# Minibinder variants against the bacterial ATP synthase epsilon chain

The target was the bacterial ATP synthase epsilon chain.

Target sequence: MLTLEIVTPEGKAYTKEVEDVVLPTAEGEIDILPGHQPLITVIEAGEVQAGTGSGREFLAVDKGFARVLGDAVSVLTEGAIDVAEIDLSQVEEAQKRAEEALERAKNEKMDPAEIEKLEAVARFAIAQQLVKKRR

Starting binder sequence: MIKEMLKELLEFVEEFYDENGNLNPDFMKLFSEIGKELYEKAVNGEGDSPETKEEIKELAKFFFRFVDRWEERNQ

A model of the two together, with the target as the first chain:
Amino acid sequence: MLTLEIVTPEGKAYTKEVEDVVLPTAEGEIDILPGHQPLITVIEAGEVQAGTGSGREFLAVDKGFARVLGDAVSVLTEGAIDVAEIDLSQVEEAQKRAEEALERAKNEKMDPAEIEKLEAVARFAIAQQLVKKRR
Amino acid sequence: MIKEMLKELLEFVEEFYDENGNLNPDFMKLFSEIGKELYEKAVNGEGDSPETKEEIKELAKFFFRFVDRWEERNQ
């Protein structure tokens, strides 16, 4: 069994004993099983899958990184949400608002930090939609 | 370079939470330091390709944003 922890700046978003973890890395999806060698990798915004006794669980995650060490899998990410909790209408609206605000920023002098926040919102909204539509 | 910084973070994750289950402020200080080092390497242009510099900048932004959000939550 693996212990999967997904951590955001707000705290621990997910923790569970699981049979396997699929991670969305820059080089594609990688399936982590018990006994996997130590690994550190960058995580792309996408889907984390966890095999449980009751089936598979899916989470949308933002950019981050993951560590595999022994039976511990730790994912540090800017955002994480259980796919079952994703509301496509709300996420699509959030994406639209972020993109419209970014378009207005081209004609205005907006703080670079604010632009990055809007880009992150749009990026994670896209990832949530892709993951939700797949499932 | 990026690998070495991630190794340092890997060792720190074992102390990720304090005894109350909250994120450890010392861990957040390490995050901030990693972000600063990555940004400095990207800006100084130590012979890295444009693609490598962009990857380093994106990683630095992750650390900065992560720390900023943690600080906002704890204010």
């Amino acid at each position: 069994m693996l212990t999967l922890e997904i951590v955001t700046p707000e705290g621990k978003a997910y923790t569970k004993e699981v049979e396997d973890v699929v991670l969305p890395t820059a080089e594609g999806e990688i399936d982590i099983l018990p006994g996997h060698q130590p690994l550190i990798t960058v995580i792309e915004a996408g889907e984390v899958q966890a095999g449980t006794g009751s089936g598979r669980e899916f989470l949308a995650v933002d950019k981050g990184f993951a560590r595999v060490l022994g039976d511990a899998v730790s994912v540090l990410t800017e955002g994480a949400i259980d796919v079952a909790e994703i509301d496509l209408s709300q996420v699509e609206e959030a994406q639209k608002r972020a993109e419209e605000a970014l378009e207005r920023a081209k004609n205005e002098k907006m703080d670079p930090a604010e632009i990055e926040k809007l880009e992150a919102v749009a990026r994670f909204a896209i990832a949530q939609q892709l993951v939700k539509k797949r499932r | 370079m990026i690998k070495e910084m991630l190794k340092e973070l890997l060792e720190f994750v074992e102390e990720f939470y304090d005894e109350n289950g909250n994120l450890n402020p010392d861990f957040m200080k390490l995050f901030s330091e990693i972000g600063k080092e990555l940004y400095e390497k990207a800006v100084n242009g130590e012979g890295d390709s444009p693609e490598t510099k962009e990857e380093i900048k994106e990683l630095a932004k992750f650390f900065f944003r992560f720390v900023d959000r943690w600080e906002e939550r704890n204010q």

All structures and binding effects described here were computed, and none was measured.

## E14->K/R65->M/R73->E

In the starting binder, the first template, E14 grazed target R67 and L69, R65 formed salt bridges with target E78 and E116, and R73 hydrogen-bonded to the target's E10 backbone. The calculation disfavored the variant. No reliable complex emerged, possibly because two positive charges had been removed beside target glutamates.

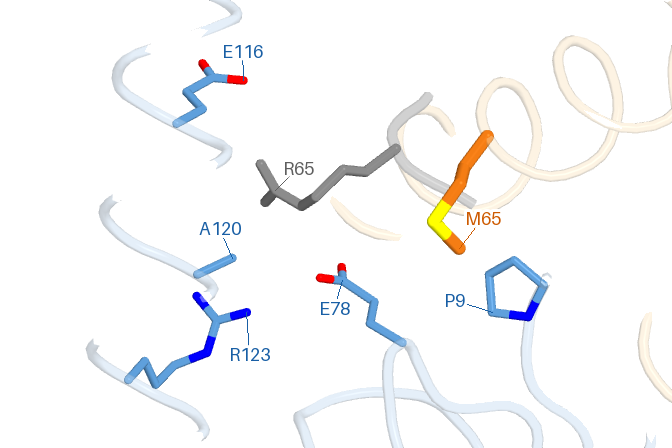
R65->M near target E78, E116 and R123, with the old side chain gray, the new one orange and target residues blue. In every panel, a dashed line is a polar contact in that particular model; the text follows the consensus of the predictions, so the two can differ.

## R65->K

This mutation changed only the binder arginine bridging target E78 and E116. The variant was expected to be a weaker binder, and its placement was uncertain. Lysine kept the charge, which suggested that arginine's reach and forked guanidinium group mattered.

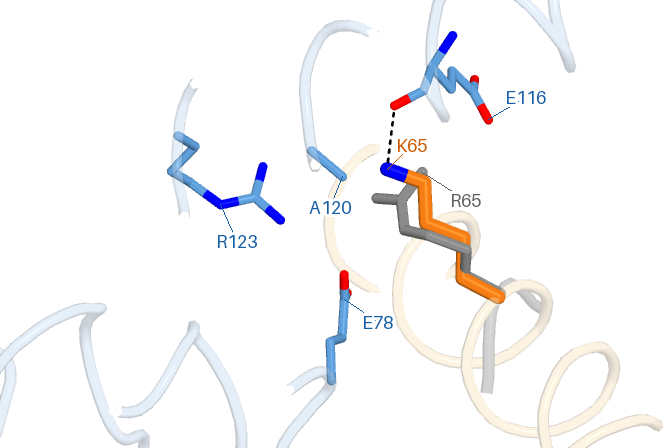
R65->K beside target E78, E116, A120 and R123.

## M1->S

The binder's first residue had no stable target contact. Serine was favored by the calculation and entered the template. It made no stable contact either, although binder L9 gained contacts with target I40 and R67, and L10 with target L39. Any benefit was presumably indirect.

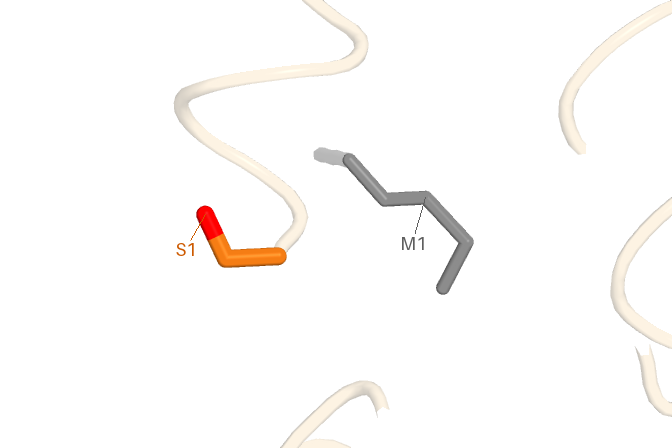
M1->S, with the old binder overlaid on the new pose and no target residue nearby.

## L6->F/L9->F/L59->I

Binder L6 rested against target I40 and F65, L9 against I40 while hydrogen-bonding to R67 through its backbone, and L59 against F65. Weaker binding was expected of this variant. It could not be placed reliably, perhaps because the aromatic rings crowded a patch suited to leucine.

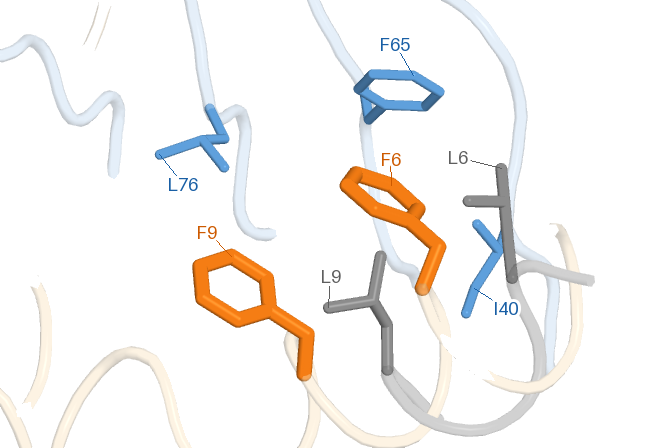
L6->F/L9->F near target I40, F65 and L76.

## V13->I/N22->V/E40->Q

None of these binder residues touched the target consistently. The variant was expected to be a stronger binder and became the template. Only I13 made a new direct contact, with target S74, while binder K7 replaced L6 and L9 against target I40, and E14 formed a salt bridge with target R67. Helix 1 may have settled better, but no single mutation could be credited.

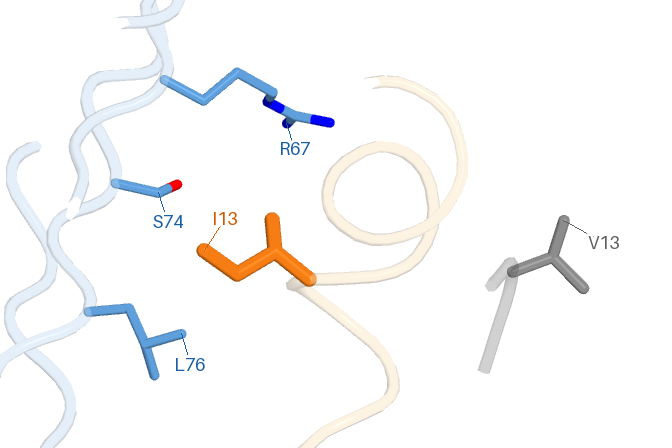
V13->I near target R67, S74 and L76, with the old binder overlaid on the new pose.

## Y17->F

Y17, in a binder loop, hydrogen-bonded to target E5 and lay against E5, V7 and K12. The calculation strongly disfavored removing its hydroxyl. The phenylalanine contacted target R67 and S74 instead, and binder I13 lost S74. The hydroxyl had probably helped hold the ring in place.

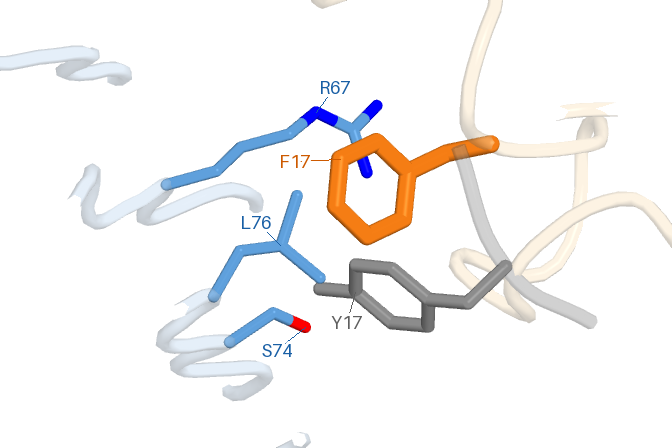
Y17->F near target R67, S74 and L76, with the old binder overlaid on the new pose.

## L10->I

From helix 1, binder L10 touched target I40 and R67, with a backbone hydrogen bond to the latter. The variant was expected to be a much weaker binder. Isoleucine kept only its packing against R67, and binder G21 lost a backbone hydrogen bond to target K12. Branching nearer the backbone apparently fitted this site poorly.

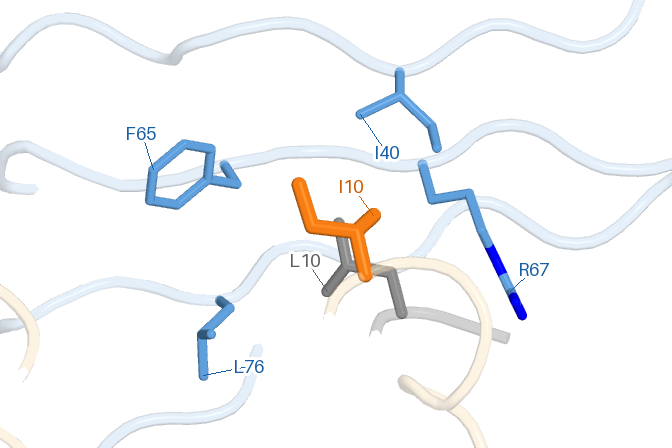
L10->I among target I40, F65, R67 and L76.

## E19->S/G21->H/E72->N

Binder E19 had no lasting contact, G21 shared a backbone hydrogen bond with target K12, and E72 formed a salt bridge with target K117. This combination was disfavored by the calculation. Both interactions disappeared and the binder shifted, with helix 1 losing contacts at target I40 and F65. Losing glycine's flexibility or the glutamate's charge might have been responsible.

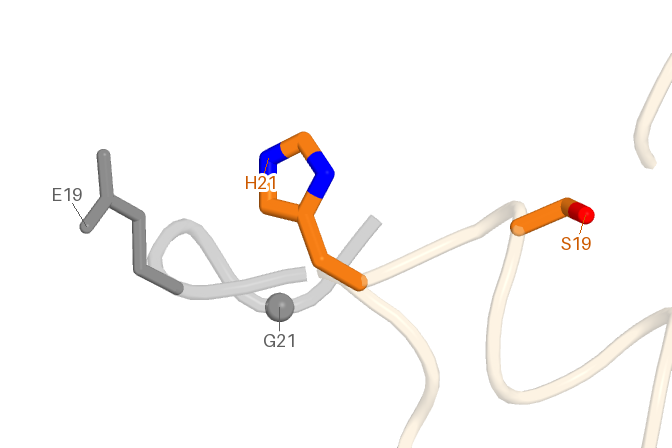
E19->S/G21->H, with the old binder overlaid on the new pose and no target residue nearby.

## E11->M

E11, in binder helix 1, only brushed target R67. Methionine was expected to give a stronger binder and was carried forward. Its backbone hydrogen-bonded to R67, but that bond did not itself explain the preference for this side chain.

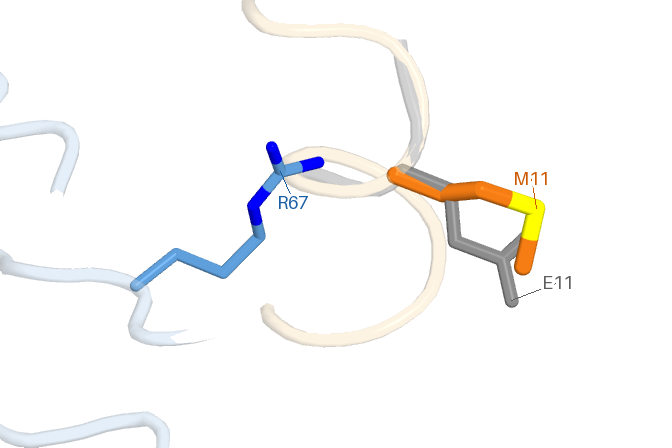
E11->M beside target R67.

## E14->D/P25->A/K61->Y

Binder E14 and K61 formed salt bridges with target R67 and E116, respectively, while P25 had no stable contact. The calculation strongly favored the variant, which became the template. D14 kept the bridge despite lying near the like-charged target E5, and Y61 lay against P112, A113 and E116 of the target helix. Binder M11 now packed against target I40 and R67, and L10 exchanged R67 for F65. Broader nonpolar contact plausibly helped, though the individual contributions were not separated.

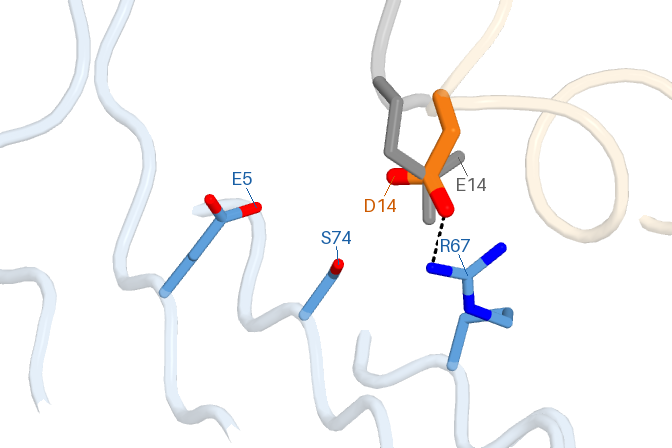
E14->D near target E5, R67 and S74.

## L23->I

L23, in a binder loop, leaned on target V7. A much weaker binder was expected from this mutation. Isoleucine still touched V7, but binder M11 lost its packing against target I40, R67 and L69, suggesting that the altered shape had disturbed helix 1.

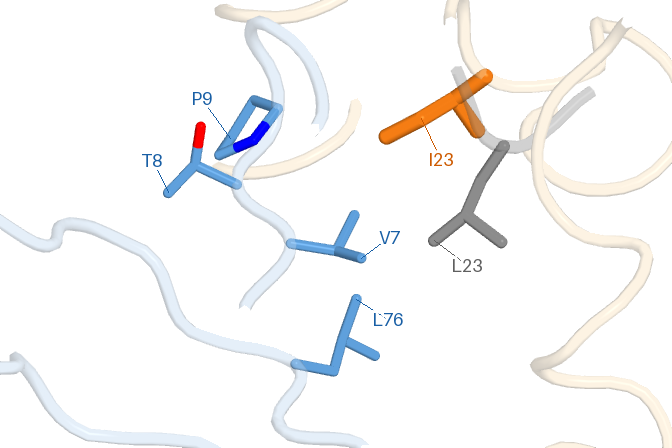
L23->I near target V7, T8, P9 and L76.

## M11->A/R69->V/R73->M

Binder M11 covered target I40, R67 and L69. R69 touched target P9, formed a salt bridge with E10 and hydrogen-bonded to the E78 backbone, while R73 skimmed P9 and E10. The variant was heavily disfavored by the calculation and yielded no dependable complex. It had probably sacrificed both a nonpolar contact and a polar anchor.

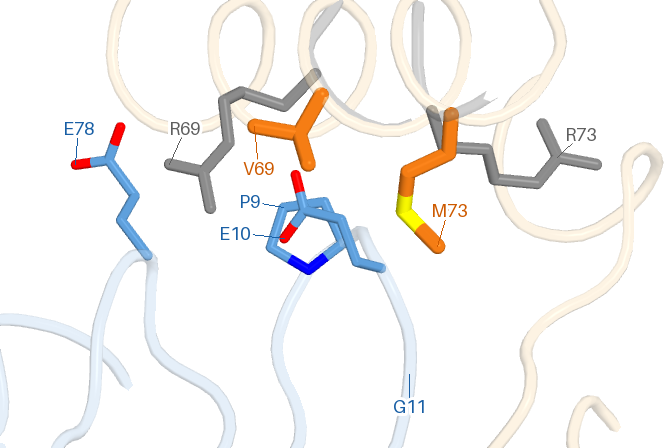
R69->V/R73->M near target P9, E10, G11 and E78, with the variant overlaid on the earlier pose.

## D14->E/V22->L/R65->Q

Binder D14 paired with target R67, V22 touched target E10, and R65 still bridged target E78 and E116. The variant was expected to bind more weakly. E14 preserved its salt bridge, but L22 only grazed target E10 and G11, and Q65 retained just a contact with target K117. The lost arginine bridges were a likely cause, in keeping with the earlier mutations there.

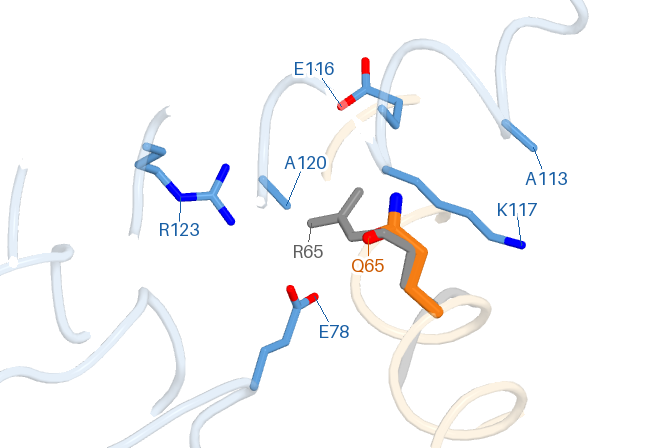
R65->Q near target E78, E116, K117 and A120.

## E58->H

E58, in binder helix 3, lay close to the like-charged target E116. The calculation was essentially indifferent to this mutation, and the template was retained. Histidine touched and hydrogen-bonded to E116, so these contacts did not explain the lack of a gain.

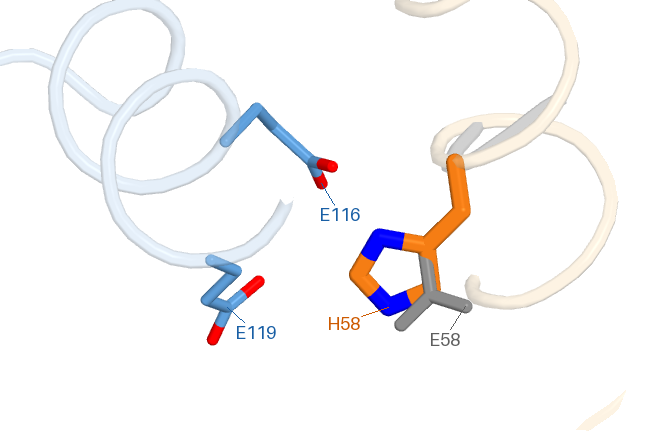
E58->H beside target E116 and E119.

## M11->I/F27->Y/R65->L

The binder's M11 spanned target I40, R67 and L69, its F27 lightly touched target L76, and its R65 held target E78 and E116. This variant was expected to be a far weaker binder. I11 kept only the backbone hydrogen bond to R67, Y27 made no stable contact, and L65 touched target E116 and K117 without salt bridges. Shorter side chains probably served both positions 11 and 65 poorly.

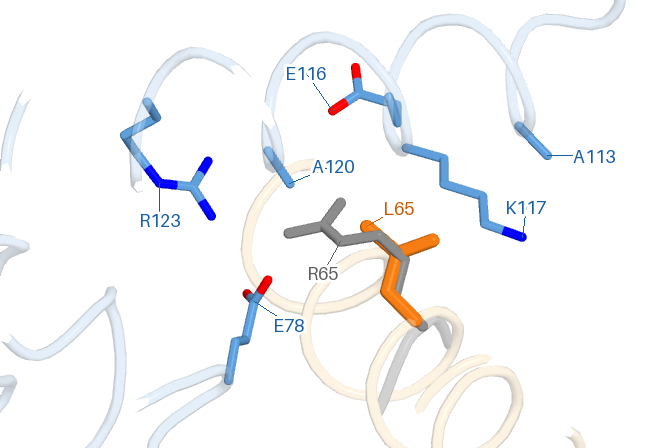
R65->L near target E78, E116, K117 and A120.

## L10->R/Y17->P/F62->Y

Binder L10 contacted target I40 and F65, Y17 contacted V7 and K12, and F62 contacted K63, G64, F65 and E78. The calculation strongly disfavored these mutations. The binder adopted a different pose, in which none of the new residues made a lasting contact. A charge at a nonpolar site and the loss of the Y17 ring were plausible causes.

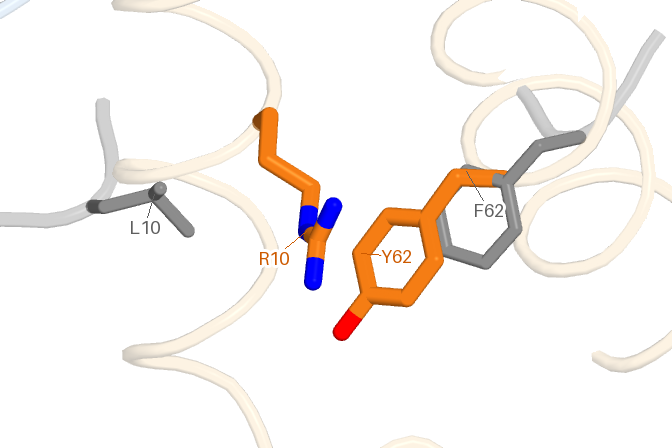
L10->R/F62->Y, with the old binder overlaid on the new pose and no target residue nearby.

## The final design

The best design carried M1->S/E11->M/V13->I/E14->D/N22->V/P25->A/E40->Q/K61->Y. Its interface was modelled with confidence, and it was expected to be a much stronger binder than the starting design.

Final binder sequence: SIKEMLKELLMFIDEFYDENGVLNADFMKLFSEIGKELYQKAVNGEGDSPETKEEIKELAYFFFRFVDRWEERNQ

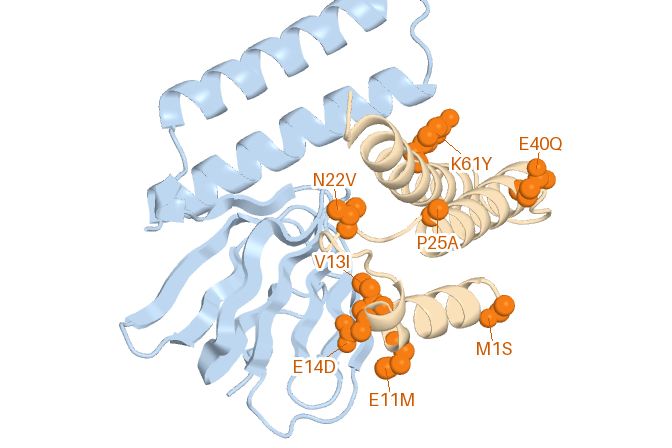
The final complex, with the target pale blue, the binder pale orange and the mutated side chains as orange spheres.

## What the predictions favored

The predictions favored nonpolar coverage of the target's strands. Binder L6, L10 and M11 covered target I40, F65 and L69, while Y17 and L23 met V7. Binder F31, F62, F63 and F66 supplied aromatic contacts around target F65 and L76, though their individual importance was not tested.

Polar and charged side chains complemented this surface: arginine at binder position 65 for target E78 and E116, arginine at 69 for target E10, and an acid at 14 for target R67. Tyrosine at 61, against the target helix, belonged to the most strongly favored step.

The clearest changes to avoid were conservative ones tested alone: isoleucine at binder position 10 or 23, phenylalanine at 17 and lysine at 65. Combinations that shortened M11 or replaced G21 were also disfavored. Against this target, the predictions rewarded exact side-chain shape and hydrogen-bonding groups as well as matching charge and hydrophobicity.